The target is exocyst complex component Sec6 from Strongyloidea.

Target sequence: MSHFGNPVEDLLRLFCIGLSPADRRMYTTVLLQYYLDEITTLLPELKEVLTIDLLEKSYDHIFPVAGLWTIVSLQASFEAVTSRQHEDKERTRIVVEKIHGVARDILKKSINR

Starting minibinder sequence: MNLEFIRLLLGLIFFVDSFYYLQIEEVKEVKDKKEKAILKEKVKKEFQEGYDIQKEVIEALVKAGEMSEEEAKKRLEEIEKKFEKFKKEIN

This is the structural model for those sequences.
């Protein structure tokens, strides 16, 4: 943690790319809690400074900017899957769904800040 | 939220407009009449969702003071024409 960027940002990108928007909205807190449990088991001193509330607040705080960069990554995926459009139609729909879902959440979080 | 951030989001959303052309081509390729009708309804819903998000981004720019109501009106008209054209292409 002290030697890398914000691990919450890495988790955010993973969730936005790897999960449907619905699954991401449903499971983000559970997955952040799982991460917290694992890292505090490995580094028990972190129990005094990390809480699920802090992780959720950090996640929500960085979401508009980190989400935008994740859309850039999803755009690259869109280009890759559209080169095979007749064989990858469902993957294309999935990528577009993810882009739209992240964009909607960026707008929602930015308006409510 | 700064101007560059929202304008980048708008550009990224418009980048996937080619998706709607791919959907039109998919509909044209289906020969079975029943299967084609089912796909048309799915694609019309995808067009509506695409229209809705592009409109929402434009409205967010106006609310943030980053786009005038006159420019927004013009862009919304262009978006509406674009998605109406897409709907006609699959009929």
């Amino acid at each position: 943690m002290s030697h890398f960027g914000n691990p919450v940002e890495d988790l955010l990108r993973l969730f936005c790319i790897g999960l449907s928007p619905a699954d991401r909205r449903m499971y983000t807190t559970v997955l952040l809690q799982y991460y917290l449990d694992e890292i505090t088991t490995l580094l028990p001193e972190l129990k005094e400074v990390l809480t699920i509330d802090l992780l959720e607040k950090s996640y929500d705080h960085i979401f508009p900017v980190a989400g935008l960069w994740t859309i850039v990554s999803l755009q690259a995926s869109f280009e890759a899957v559209t080169s095979r459009q007749h064989e990858d139609k469902e993957r294309t729909r999935i990528v577009v769904e993810k882009i739209h879902g992240v964009a909607r959440d960026i707008l929602k979080k930015s308006i409510n800040r | 939220m700064n101007l560059e951030f929202i304008r980048l989001l708008l550009g990224l959303i418009f980048f996937v407009d080619s998706f709607y052309y791919l959907q039109i081509e998919e509909v044209k390729e289906v020969k079975d009449k029943k299967e084609k009708a089912i796909l048309k309804e799915k694609v019309k819903k995808e067009f509506q969702e695409g229209y809705d998000i592009q409109k929402e981004v434009i409205e967010a720019l106006v609310k943030a003071g980053e786009m005038s109501e006159e420019e927004a009106k013009k862009r919304l008209e262009e978006i509406e024409k674009k998605f109406e054209k897409f709907k006609k292409e699959i009929n």

All structures and binding outcomes described here are computed predictions, not measurements.

## Mutant 1: E29->K

The binder substitution E29->K is far inferior by the score to the starting design, which remains the reference, meaning the best design so far. E29, on the binder's first helix, forms a salt bridge with target K89. The mutant cannot be placed reliably on the target, plausibly because lysine turns an attraction between opposite charges into a repulsion.

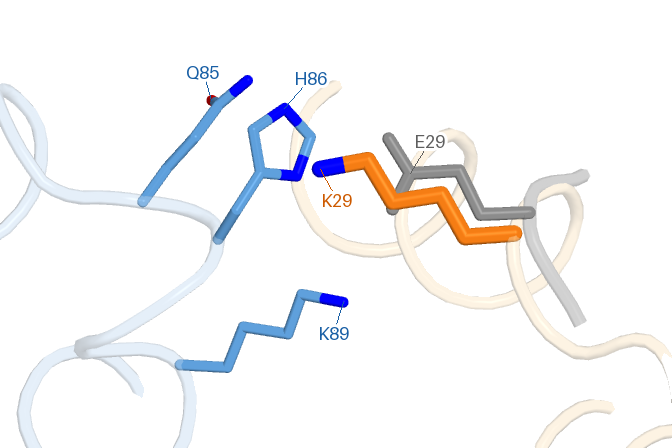
E29->K overlaid on the reference pose near target Q85, H86 and K89, with the old side chain gray, the new one orange and target residues blue. The close-ups each come from a single predicted structure, whose polar contacts are dashed; the description keeps to bonds found in a majority of the models.

## Mutant 2: F19->Y

With F19->Y, the modelled interaction gets much weaker. Binder F19 extends from the first helix to rest against target F78, T92, R93 and V96, whereas the tyrosine version has no dependable binding mode. Tyrosine adds only a hydroxyl, but burying that group without a hydrogen-bond partner is costly, and there may be little room for it here.

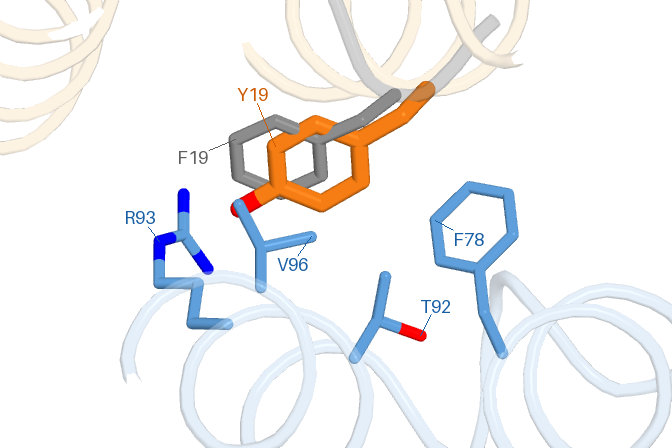
F19->Y overlaid on the reference pose, with target F78, T92, R93 and V96.

## Mutant 3: L12->I

L12->I performs about the same as the reference in silico and is not kept. On the first helix, leucine touches target L68, I71 and V72, while isoleucine touches I71 and Q75. Elsewhere, binder K42 loses its salt bridge to target E90. The site seems to accept a differently branched hydrophobic side chain without benefiting from it.

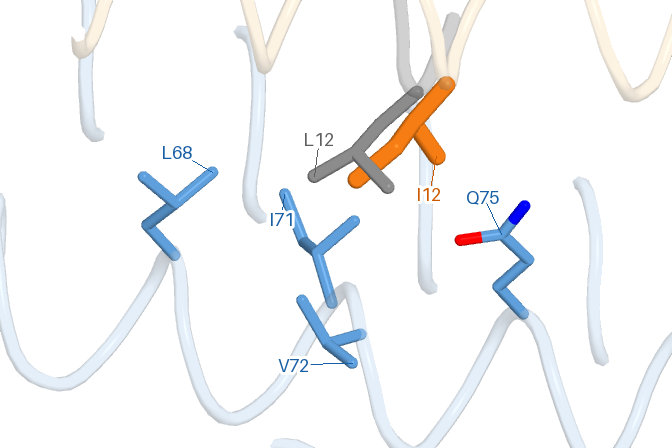
L12->I beside target L68, I71, V72 and Q75.

## Mutant 4: E56->T

The predicted effect of E56->T is strongly negative. E56, on the binder's second helix, makes a salt bridge with target R104, and with threonine in its place the arrangement of the complex becomes uncertain. Threonine has no charge to offer the arginine, and its branching close to the backbone also suits a helix less well.

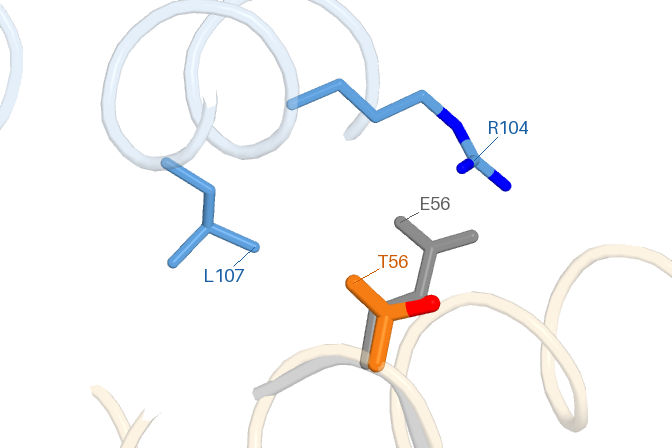
E56->T overlaid on the reference pose, with target R104 and L107.

## Mutant 5: I53->T

I53->T is expected to hurt considerably. Binder I53, also on the second helix, lies against target H100 and R104. Although these residues are polar, a histidine ring and an arginine's carbon chain both offer surfaces for nonpolar packing. The mutant's contacts cannot be assigned with confidence, but a smaller, more polar threonine probably covers those surfaces poorly.

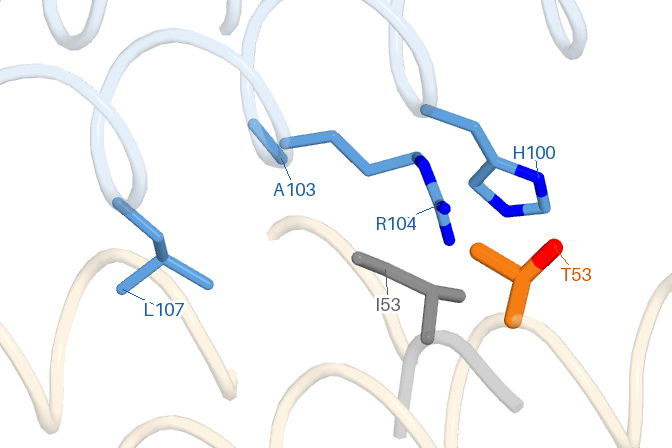
I53->T beside target H100, A103, R104 and L107.

## Mutant 6: L8->S

L8->S leaves the modelled interaction essentially unchanged, so the reference keeps leucine. Both side chains contact target L68 from the first helix. Since a small polar residue can stand in for a larger hydrophobic one, this contact probably contributes little. A residue can touch the target without being important to the interface.

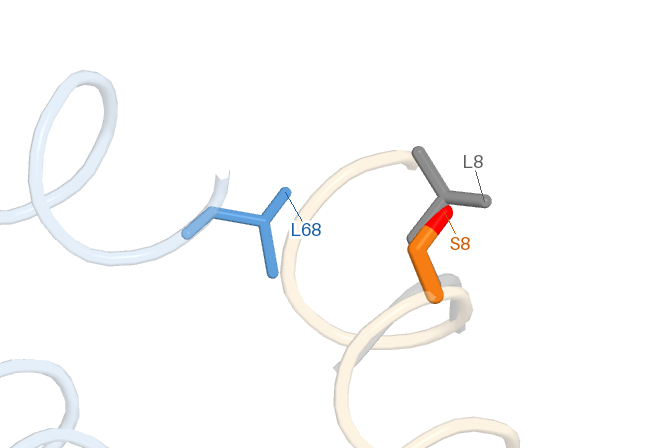
L8->S next to target L68.

## Mutant 7: E56->Q

E56->Q underperforms the reference by a wide margin in silico. Glutamate pairs with target R104, while the glutamine mutant yields no trustworthy model of the complex. Glutamine has nearly the same size and shape as glutamate but is neutral, making this a cleaner comparison than threonine. Together, the two results point to the negative charge as the feature that matters.

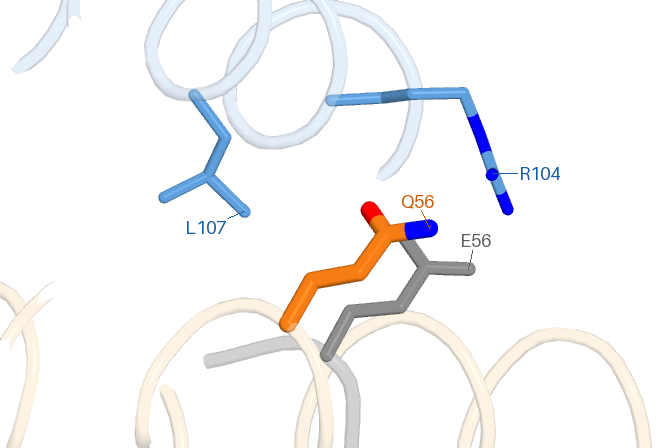
E56->Q beside target R104 and L107.

## Mutant 8: G50->L

G50->L is inferior by the score. Binder G50, on the second helix, only grazes target H100, and the leucine mutant's placement is unresolved. Replacing glycine often stabilizes a helix, but here the lack of a side chain may be what lets the target approach closely. Leucine could crowd that space.

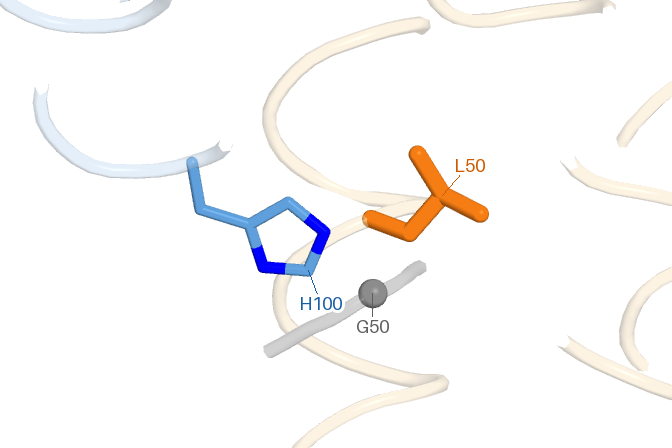
G50->L next to target H100.

## Mutant 9: D52->E

The predicted effect of D52->E is neutral, and the substitution is not carried forward. Aspartate on the second helix scarcely reaches target R104, whereas the longer glutamate forms a salt bridge with it. The new contact brings no clear benefit, perhaps because binder E56 already provides that arginine with a negative partner.

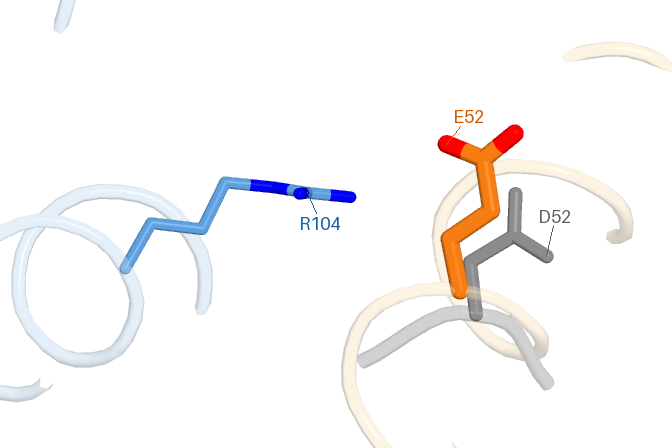
D52->E next to target R104.

## Mutant 10: F5->Y

F5->Y greatly outperforms the starting design in silico, and this mutant becomes the reference. Near the beginning of the first helix, phenylalanine contacts target P64, V65, L68 and I106, and tyrosine keeps all of these except I106.

Other contacts shift along the helix. Binder I6 now meets target S110, and binder F19 gains target Q75 and I99. Meanwhile, binder F15 loses target Q75 and F78, and binder L22 loses target T82. Tyrosine preserves the aromatic ring, and its hydroxyl may favor a slightly different seating of the helix, although these mixed changes do not clearly explain so large a gain.

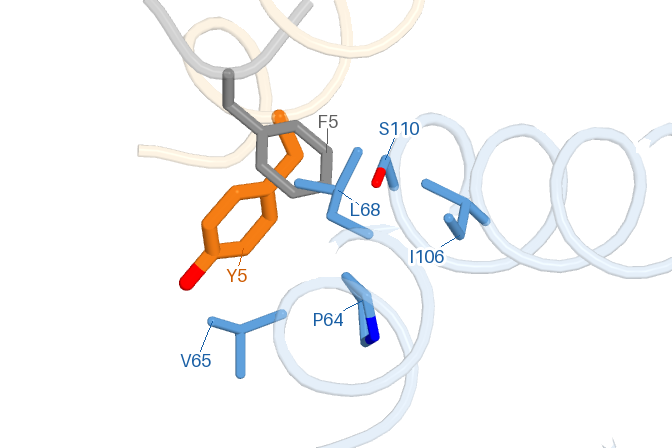
F5->Y among target P64, V65, L68, I106 and S110.

## Mutant 11: G50->N

Made in the reference that now carries Y5, G50->N is expected to hurt badly. Glycine again makes only glancing contact with target H100, and the mutant has no well-defined position on the target. Both a hydrophobic and a polar replacement have now done worse, which suggests a shortage of room at binder position 50.

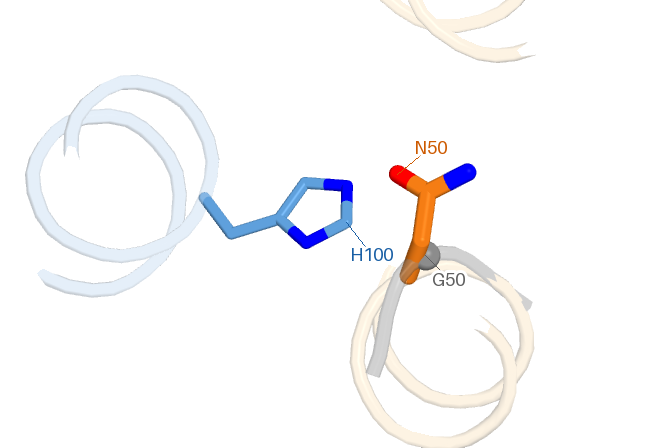
G50->N overlaid on the reference pose, with target H100.

## Mutant 12: E29->Y

The modelled interaction gets far weaker with E29->Y. In this reference, binder E29 only brushes target K89, and the mutant offers no reliable contacts for comparison. So slight a contact does not explain the size of the loss. One possibility, consistent with the lysine result, is that the negative charge helps even without a close salt bridge.

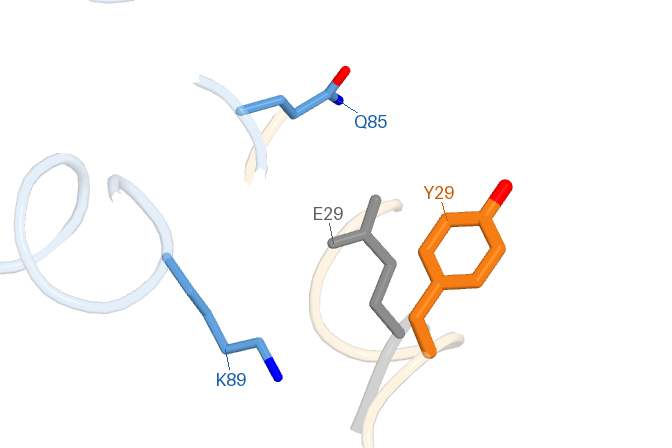
E29->Y overlaid on the reference pose, with target Q85 and K89.

## Mutant 13: E26->K

E26->K has a large negative predicted effect. Binder E26, on the first helix, sits against target K89 and T92 and forms a hydrogen bond with T92. How the mutant would dock is unclear. Lysine cannot accept a hydrogen bond as glutamate does, and its positive charge is probably unwelcome near target K89 and R93.

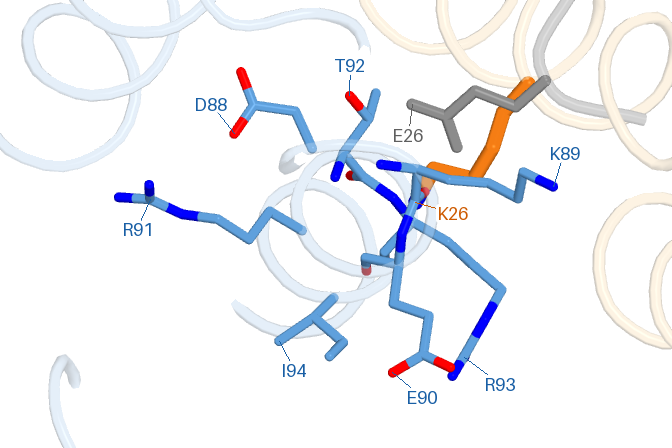
E26->K overlaid on the reference pose, with target residues including K89, T92 and R93.

## Mutant 14: E26->Q

By the score, E26->Q is far inferior to the reference. The model is too uncertain to show whether glutamate's contacts with target K89 and T92 survive. Glutamine could in principle fill the same space and still form a hydrogen bond, so the result suggests that this position needs a negative charge and that polarity alone is insufficient.

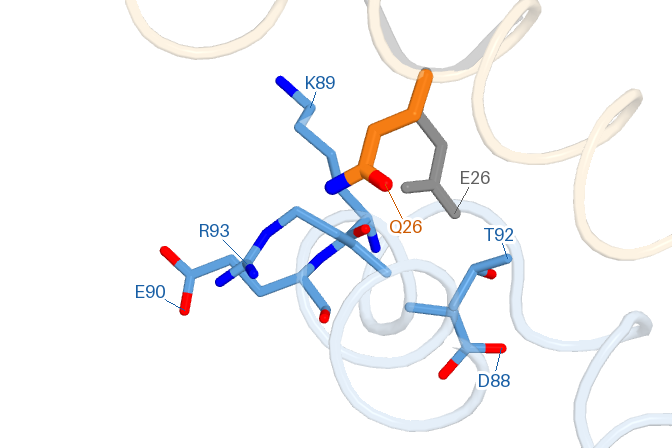
E26->Q overlaid on the reference pose, with target D88, K89, E90, T92 and R93.

## Mutant 15: S18->V

S18->V underperforms severely in silico. Binder S18, on the first helix, has no consistent contact with the target, and the valine mutant finds no convincing placement, so contacts do not explain the result. The bulkier, branched side chain might disturb the binder's own helix next to F19.

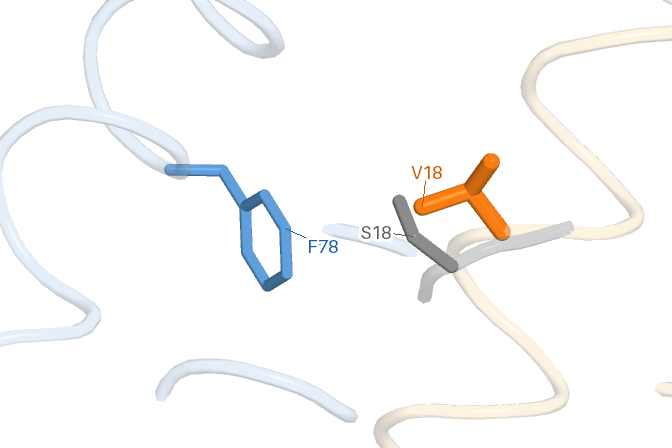
S18->V overlaid on the reference pose, with target F78.

## Mutant 16: I53->R

I53->R makes the modelled interaction much weaker. Isoleucine in this reference nestles against target H100, A103 and R104, while the arginine mutant's binding geometry is undetermined. Arginine would bring a long, positive side chain close to target R104. Taken with the threonine result, this suggests that the site prefers a compact hydrophobic residue.

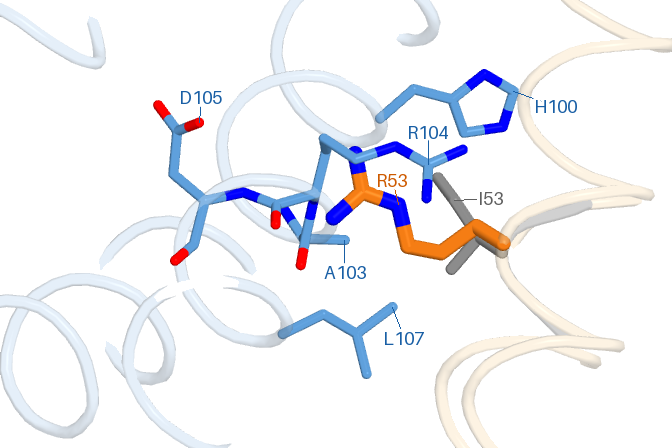
I53->R overlaid on the reference pose, with target residues including H100, A103 and R104.

## Mutant 17: E56->D

E56->D is superior by the score and joins Y5 in the new reference. Aspartate keeps the salt bridge that glutamate makes with target R104, in line with the need for charge inferred from threonine and glutamine. The contacts alone do not explain the gain, but a side chain shorter by one carbon may fit the spacing better or give up less flexibility on pairing.

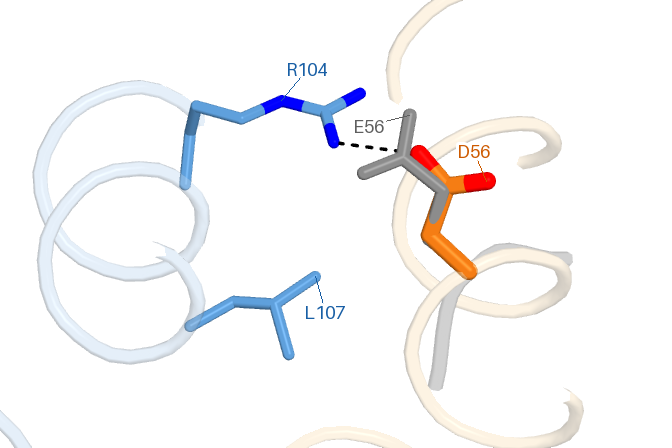
E56->D beside target R104 and L107.

## Mutant 18: I6->E

Against the reference carrying Y5 and D56, the predicted effect of I6->E is sharply negative. Binder I6, on the first helix, lightly touches target I106, L107 and S110, and the mutant cannot be positioned with any certainty. Glutamate would place a charge beside a mostly hydrophobic patch, where it could lose contact with water without gaining a charged partner.

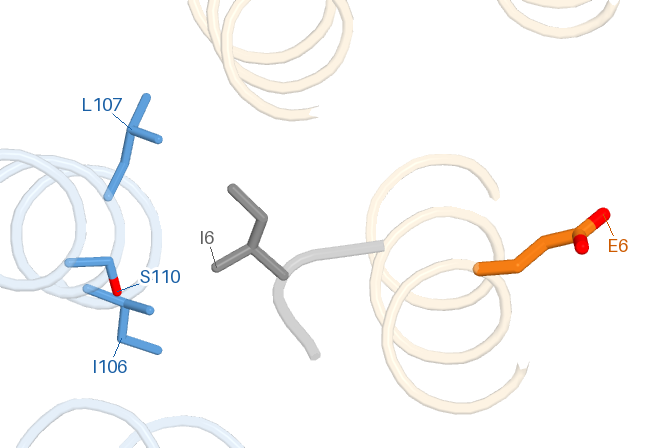
I6->E overlaid on the reference pose, with target I106, L107 and S110.

## Mutant 19: E46->R

E46->R is expected to hurt greatly. Binder E46, on the second helix, rests against target E97 and H100 and hydrogen-bonds to H100, including through the backbone. No dependable complex emerges with arginine. Although it could in principle pair with target E97, its greater length and reversed charge probably disrupt the arrangement around H100.

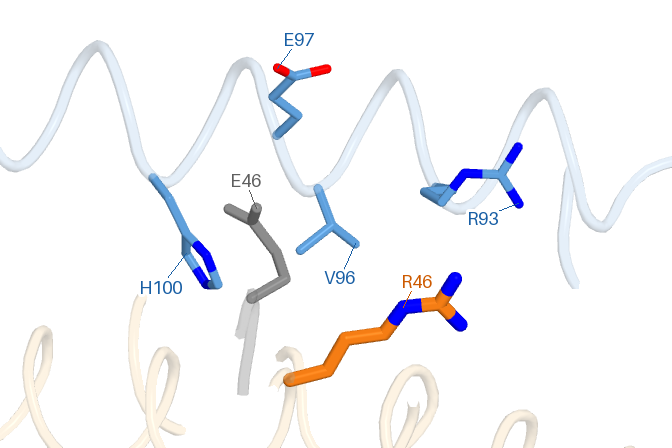
E46->R among target R93, V96, E97 and H100.

## The resulting design

The best design overall carries F5->Y and E56->D. It far outperforms the starting design in silico, and its interface is predicted with confidence.

Final sequence: MNLEYIRLLLGLIFFVDSFYYLQIEEVKEVKDKKEKAILKEKVKKEFQEGYDIQKDVIEALVKAGEMSEEEAKKRLEEIEKKFEKFKKEIN

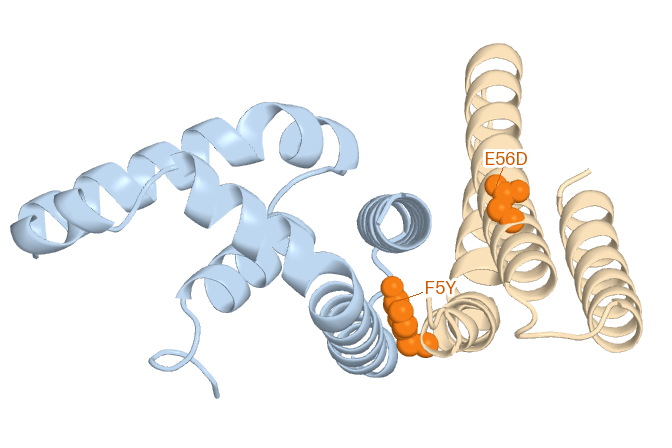
The whole final complex, with the target pale blue, the binder pale orange and the side chains from F5->Y and E56->D as orange spheres.

## What this target wants from a binder

Along the binder's first helix, the predictions favor aromatic and hydrophobic side chains. Position 5 prefers tyrosine, which in the final model touches target P64 and hydrogen-bonds to target S110. Position 19 prefers phenylalanine, which lies against target F78, V95 and V96, so the same added hydroxyl has opposite predicted effects at the two sites. Between them, binder L9 and L12 cover target L68, I71, V72, A103 and I106. Binder L9 is untested, while position 12 tolerates isoleucine and position 8 tolerates serine.

The predictions also favor acids facing the target's basic residues: binder E26 and E29 near target K89 and R93, and binder position 56 opposite target R104, where aspartate is preferred to glutamate. Around target H100, the favored binder residues are a hydrogen-bonding glutamate at 46, glycine at 50 and a hydrophobic isoleucine at 53.

The binder changes to avoid, as modelled, are removing the negative charge at 26, 29 or 56, reversing it at 46, making 19 or 53 more polar, and adding bulk at 50. Glutamate at 6 and valine at 18 are also expected to hurt, so a position with little visible target contact should not be assumed free to change.